Target, a cyclic nucleotide-binding domain-containing protein from Planctomycetota (possibly a single domain of it): MTSFEHSSPDPVDLPDCRLYVPEPTGWKAQILTSGEKVYCFAKNPGEDYYHLILDGEVFMQKGNEIFCLRCALRQNILTRDRLFWQHRVKKN

Starting design, a 75-residue minibinder: GPFEYFIVIDIKRIYDKNGNFLRTHTEIGVGAKNGEPPQSVFKKMSKKEKEEFKEMIRESLSKEQAEKNIKKLEQ

Modelled complex:
Amino acid sequence: MTSFEHSSPDPVDLPDCRLYVPEPTGWKAQILTSGEKVYCFAKNPGEDYYHLILDGEVFMQKGNEIFCLRCALRQNILTRDRLFWQHRVKKN
Amino acid sequence: GPFEYFIVIDIKRIYDKNGNFLRTHTEIGVGAKNGEPPQSVFKKMSKKEKEEFKEMIRESLSKEQAEKNIKKLEQ
């Protein structure tokens, strides 16, 4: 569970998975279909390049900020936790 | 009133007949929190609730993906 953060996602390395948007307010989920080059807004510390988003890939957008899949997972914009809403402890 | 929904992103690796990787396929959809089919939940909504839910989908997805998902709900 905790060891995946070191993987750099590219089309070949990403396993079959289902992802969720735990806090959807303000976020749009999109699939790149235009053929134009789109770059992720985030950089990891030490990187001097922007992450290219490839055609057919999902990306998340809030306002003018666009995040590739890997950065969206890293920043918890996306989660693999299909039970994310159950951590909200609320009774009638 | 509002009900809880979530955006679901399915990512699937596609292979040819020989097992060679071809591409990653991605779909964006909507799910209900208790695993109920979203079409079934949508059917139970009032007219006002249906309009509110569709607007929430339009706010959370691209225009193309929102229209695709709304069309599925209304089928």

The site centers on the target strand running from Cys17 to Val21, which pairs with binder strand 1. Binder strand 2 lies against target Ala29 to Ile31, while the end of helix 2 and the following loop hydrogen bond to target Lys28 and Ala29. All structures and outcomes here are a prediction model's reading of the interface, and none is a laboratory measurement. Mutations are always in the binder, and each design is made from and compared with the parent, the best design so far.

With K12N/F21W/E59D, predicted binding is unchanged. Asn12 only grazes target Asp16, Trp21 gives up the contacts of Phe21 with target Pro11 and Val12, and Asp59 lacks the backbone hydrogen bond from Glu59 to target Lys28. These contacts may be dispensable, or offset by new ones from binder Tyr5 and Ile7 to target Pro24. The parent is retained.

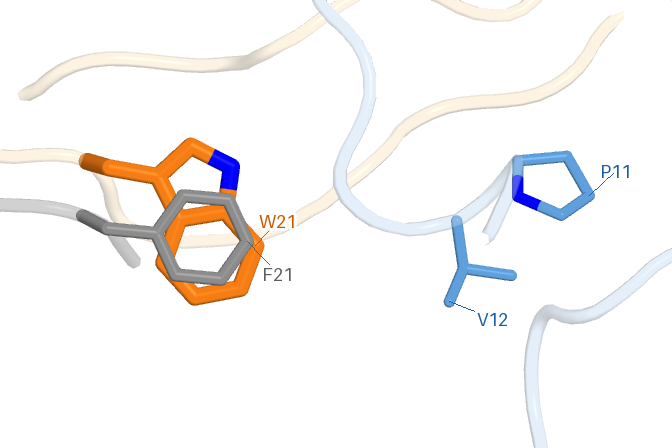
F21W near target Pro11 and Val12, with the old side chain in gray, the new one in orange and target residues in blue. Here and below, any dashes link polar atoms that lie close in one sampled model; the text counts only contacts that most of the models share.

V8W improves predicted binding and becomes the parent. Like the valine it replaces on strand 1, Trp8 rests against target Arg18 and Tyr20, but its broad ring probably covers the arginine and the aromatic side chain more fully. Hydrogen bonds also appear elsewhere, from binder Thr26 to the backbone of target Gly56 and from binder Glu64 to target Thr33, and may contribute.

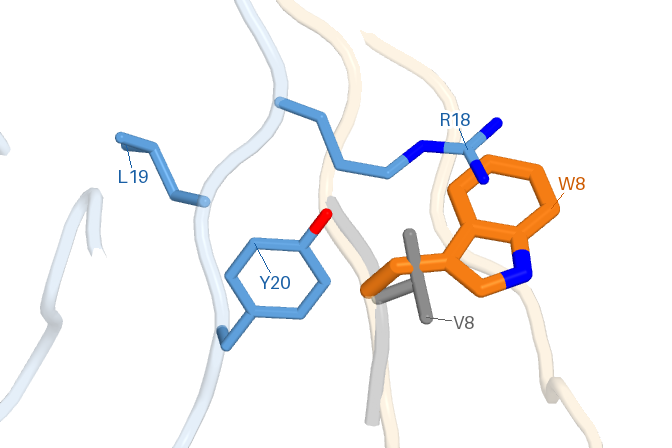
V8W beside target Arg18, Leu19 and Tyr20.

Predicted affinity decreases with E27L. Glu27, on strand 2, only brushes target Ile31, and leucine finds no lasting partner. The hydrogen bonds of binder Thr26 and Glu64 both disappear, suggesting an indirect effect on how the binder sits. The mutation is dropped.

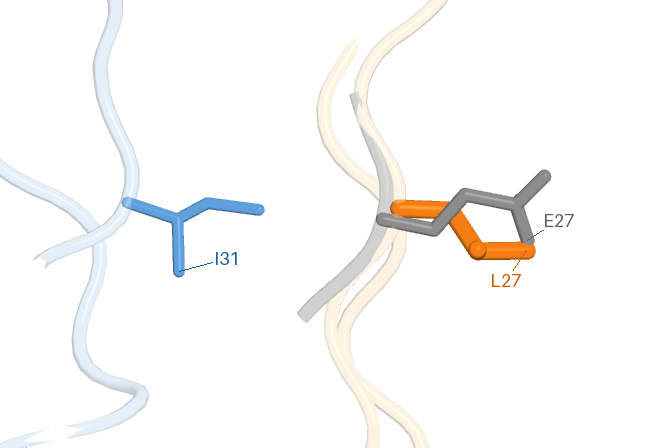
E27L near target Ile31.

I9W sharply reduces predicted binding and is discarded. In the parent, Ile9 pairs its backbone with target Leu19 and fits its side chain against target Val58 and Leu78. The variant cannot be placed reliably on the target, plausibly because tryptophan is too large for this hydrophobic pocket and pries the paired strands apart.

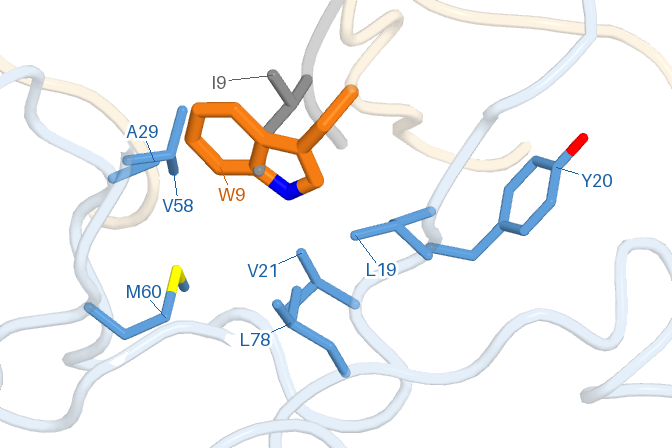
I9W among target Leu19, Val21, Ala29, Val58, Met60 and Leu78.

F6V leaves predicted binding unchanged, and the parent stays. Valine reaches the same target residues as phenylalanine, Tyr20 and Phe84, from the early part of strand 1. A small hydrophobic side chain appears sufficient against this aromatic patch.

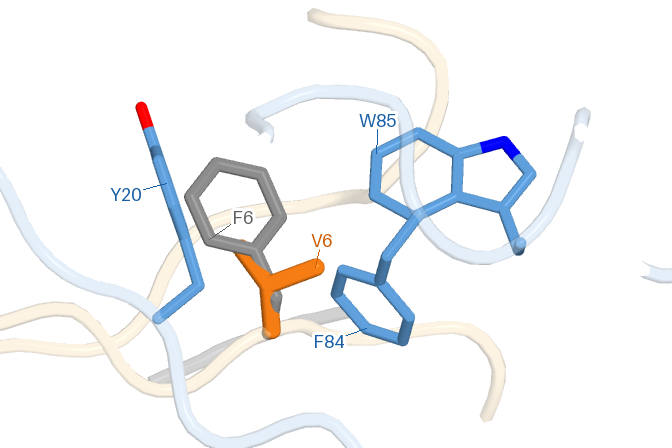
F6V next to target Tyr20, Phe84 and Trp85.

For D10E, predicted affinity is about the same. The longer glutamate keeps the salt bridge to target Arg18, although it lies less closely along that residue. Either acid apparently serves at this strand 1 position, and Asp10 is kept.

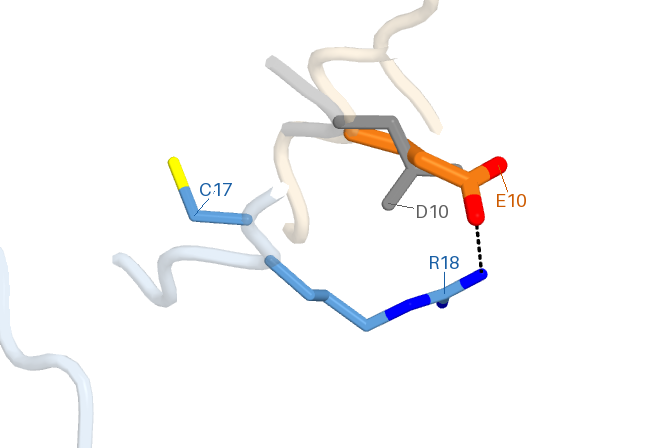
D10E with target Cys17 and Arg18.

L61P causes a large decrease in predicted affinity. Leu61 sits in the loop after helix 2, where its backbone hydrogen bonds to target Lys28, and its binder neighbors Ser60 and Ser62 both pair with target Ala29. The proline variant has no dependable binding mode, perhaps because the rigid ring distorts a stretch that binds through its main chain. It is not carried forward.

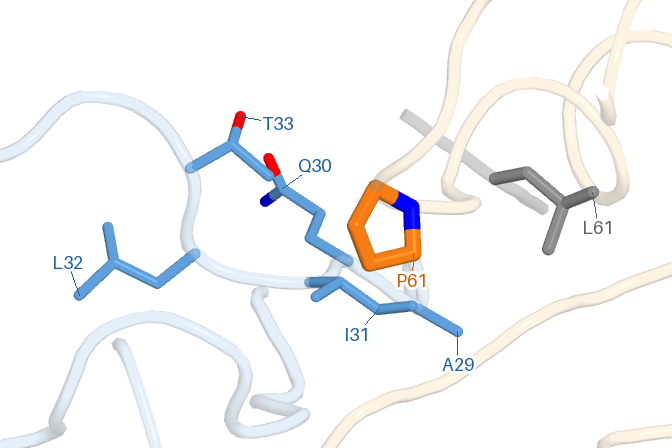
L61P, overlaid on the parent's pose, beside target Ala29 to Thr33.

Predicted binding is improved by F6Y/T24I/M56F. Tyr6 keeps the contact with target Tyr20 and exchanges target Phe84 for Trp85. On strand 2, Thr24 only skims target Gly56 and Glu57, whereas Ile24 meets target Pro11. On helix 2, Phe56 reaches target Pro24, where Met56 has no consistent partner. Proline rings make good surfaces for nonpolar side chains, so the added burial is a reasonable explanation, though no single mutation can be credited. All three enter the new parent.

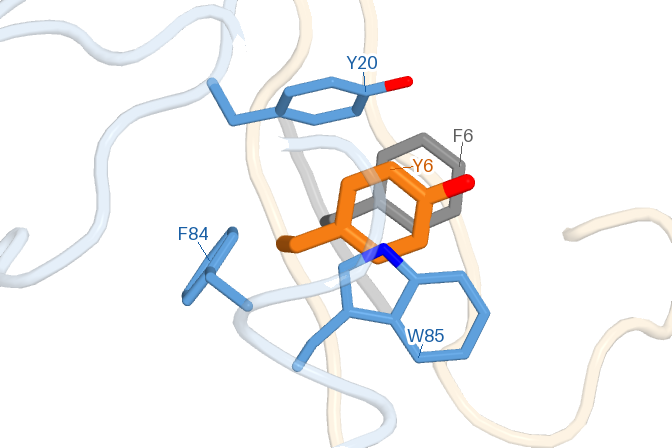
F6Y with target Tyr20, Phe84 and Trp85.

Y6K reduces predicted binding. Lysine lies against target Tyr20 and Phe84 but loses target Trp85. Since valine is tolerated here without touching Trp85, the likelier cost is a positive charge on an aromatic patch close to target Arg82. The parent keeps Tyr6.

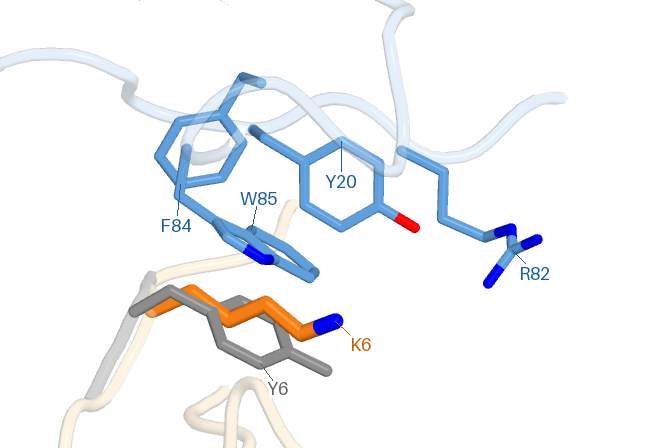
Y6K near target Tyr20, Arg82, Phe84 and Trp85.

With D10N/F56N/E59A, predicted affinity decreases, and the parent stands. Asn10 replaces the salt bridge to target Arg18 with a neutral hydrogen bond, Asn56 leaves target Pro24, and Ala59 loses the backbone hydrogen bond to target Lys28. That last bond is also absent from the E59D-containing design at no net cost, which points tentatively to the lost charge pair or aromatic contact.

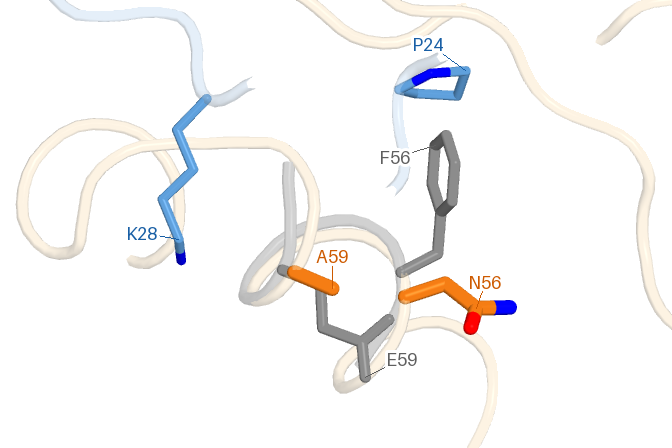
E59A and F56N near target Pro24 and Lys28.

Y6F/W8I/T26P gives essentially unchanged predicted binding. Phe6 touches target Tyr20, Phe84 and Trp85, and Ile8 still covers target Arg18 and Tyr20. Pro26, on strand 2, trades the threonine's hydrogen bond for nonpolar contact with target Ile31, Gly56 and Val58. Tryptophan is thus not indispensable at position 8, at least alongside these other mutations. None is adopted.

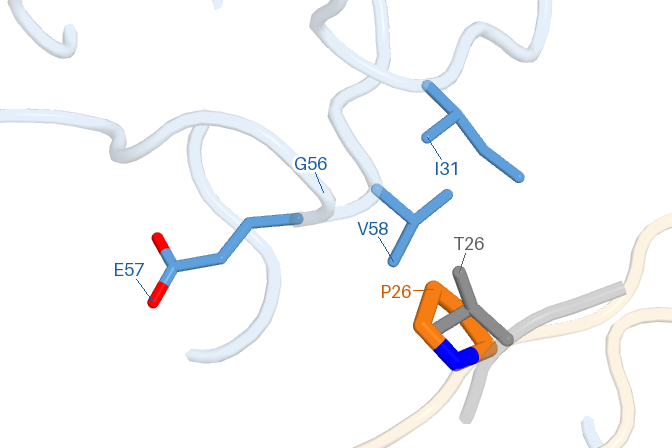
T26P among target Ile31, Gly56, Glu57 and Val58.

Predicted binding is greatly reduced by I9T/K12R/L61Y, which is set aside. No reliable complex emerges, so the new contacts cannot be read. Thr9 would bring a hydroxyl to the pocket at target Val58 and Leu78, and Tyr61 a bulky ring to the loop that binds target Lys28, while Arg12 preserves the charge beside target Asp16. The first two are the likelier causes, but their effects cannot be separated.

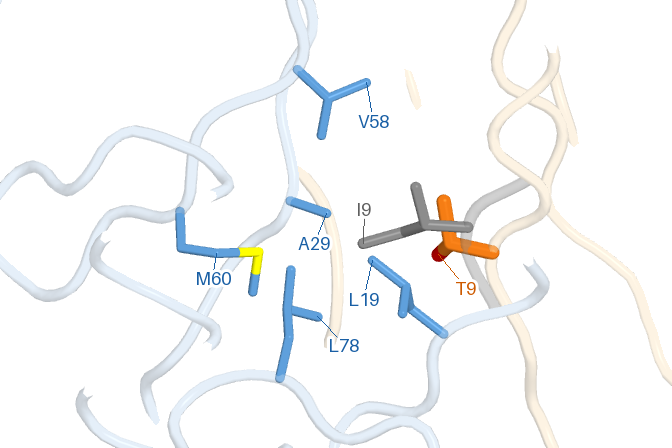
I9T with target Leu19, Ala29, Val58, Met60 and Leu78.

S60I decreases predicted affinity. At the end of helix 2, Ile60 retains the backbone pairing with target Ala29 and adds contact with target Pro24, while binder Glu64 loses its hydrogen bond to target Thr33. The contacts do not clearly explain the result, though a branched side chain may fit this tight turn poorly. Ser60 stays.

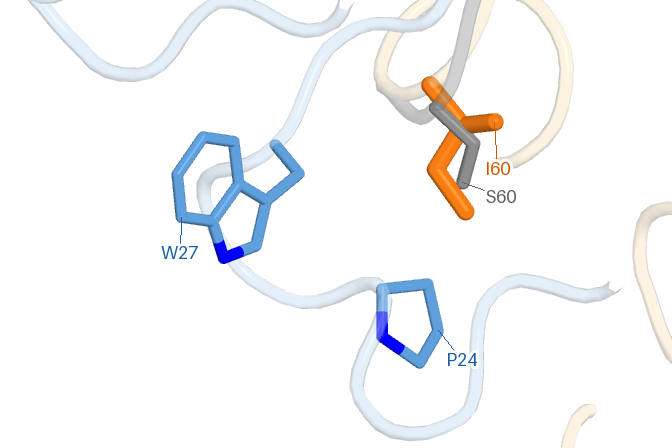
S60I beside target Pro24 and Trp27.

For I7L/I9V/I11N, predicted affinity decreases steeply. Leu7 maintains contact with target Val21 and gains a backbone hydrogen bond to it. The shorter Val9 still pairs with target Leu19 and touches target Val58, but no longer reaches target Leu78. Asn11 loses the backbone pairing with target Cys17 and most of the isoleucine's contact with that residue and target Leu69. Together, the mutations probably leave the hydrophobic face of strand 1 underfilled, and the parent is kept.

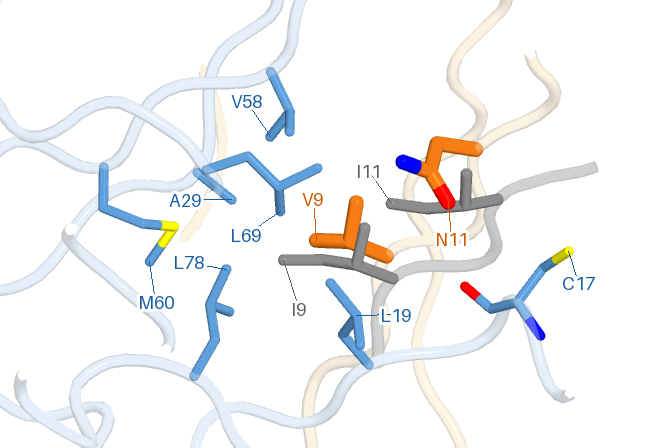
I9V and I11N among target Cys17, Leu19, Val58, Leu69 and Leu78.

K12P/I28Y/R58K strongly reduces predicted binding and is not kept. Pro12 leaves target Asp16, and the flanking backbone hydrogen bonds, from binder Ile11 to target Cys17 and from binder Arg13 to target Asp16, vanish. Tyr28 keeps target Ala29 and Ile31, loses Gln30 and extends to Thr2 and Val58, while Lys58 loses the backbone bond to target Lys28. Because asparagine is tolerated at position 12 in another combination, disruption of the strand by proline is a more plausible contributor than loss of the lysine.

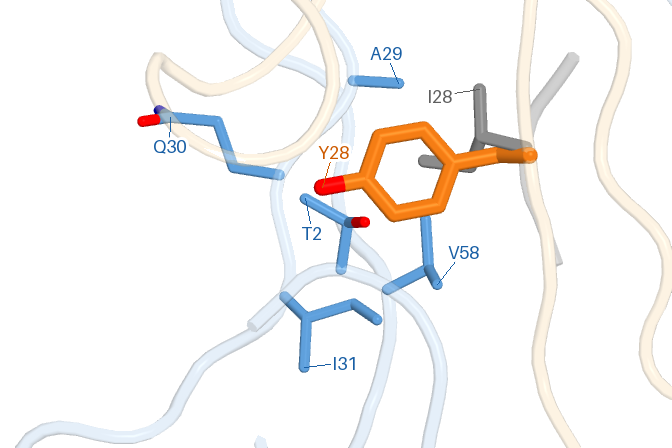
I28Y with target Thr2, Ala29, Gln30, Ile31 and Val58.

Predicted binding is unchanged with T26P alone. The hydrogen bond to target Gly56 and the contact with target Val58 give way to contact with target Ile31, and binder Ile7 gains backbone pairing with target Val21. The threonine's hydrogen bond therefore appears replaceable, although the parent keeps Thr26.

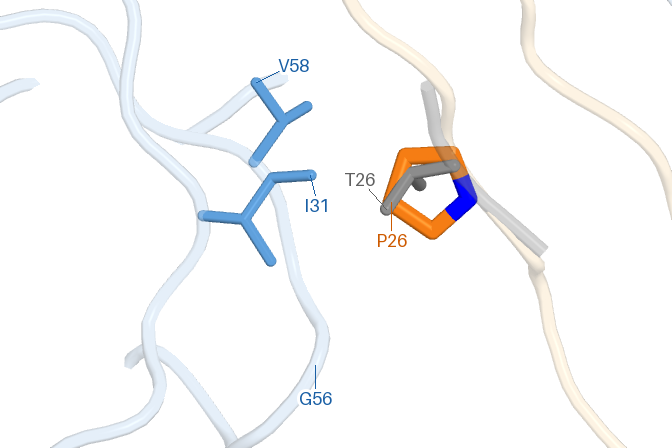
T26P near target Ile31, Gly56 and Val58.

With R13I/T26K/I28Q, predicted binding is much reduced. At the end of strand 1, Arg13 hydrogen bonds to the backbone of target Pro11, Val12 and Leu14 and forms a salt bridge with target Asp16. Ile13 retains only the main-chain bond to that aspartate. Lys26 preserves the interactions with target Gly56 and Val58, but Gln28 keeps only target Ala29, losing Gln30 and Ile31. The losses at positions 13 and 28 probably matter most, though neither is tested alone, and the parent stands.

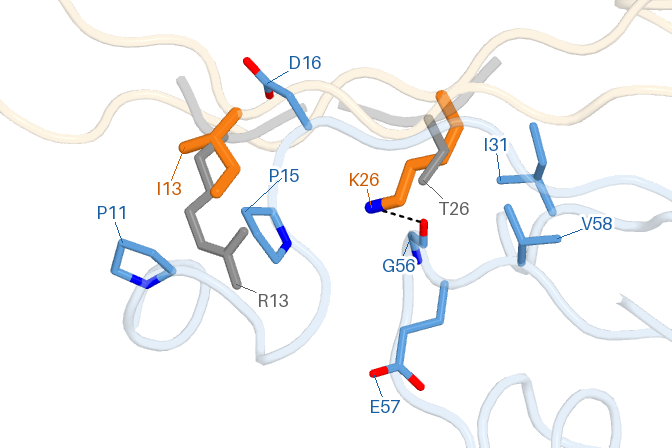
R13I and T26K with target Pro11, Pro15, Asp16, Gly56 and Val58.

The best design overall carries F6Y/V8W/T24I/M56F. Its interface is modelled with confidence, and its predicted binding is greatly improved over the start.

Final design: GPFEYYIWIDIKRIYDKNGNFLRIHTEIGVGAKNGEPPQSVFKKMSKKEKEEFKEFIRESLSKEQAEKNIKKLEQ

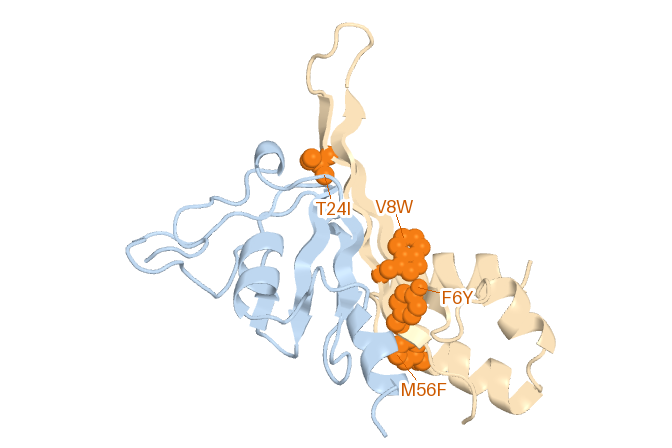
The final complex, with the target in pale blue, the binder in pale orange and side chains that differ from the start as orange spheres.

The predictions favor a binder whose first strand pairs with target Cys17 and Leu19, with isoleucine at position 9 against target Val58 and Leu78 and at position 11 against target Leu69. On the strand's other face, they favor an uncharged hydrophobic or aromatic residue at position 6, tryptophan at 8 over target Arg18 and Tyr20 (isoleucine may also serve), and an acid at 10 for target Arg18. Combined mutations additionally support keeping binder Arg13 for the target loop ending at Asp16, binder Ile28 for target Ala29 to Ile31, and nonpolar residues at 24 and 56 for target Pro11 and Pro24. Binder Ser60 and Leu61 are best left in place, in a stretch whose backbone engages target Lys28 and Ala29, while position 26 is more permissive.

The models disfavor tryptophan at binder position 9, lysine at 6, leucine at 27, isoleucine at 60 and proline at 61. With less certainty, they also argue against smaller or polar residues at 9 and 11, proline at 12, and tyrosine or glutamine at 28.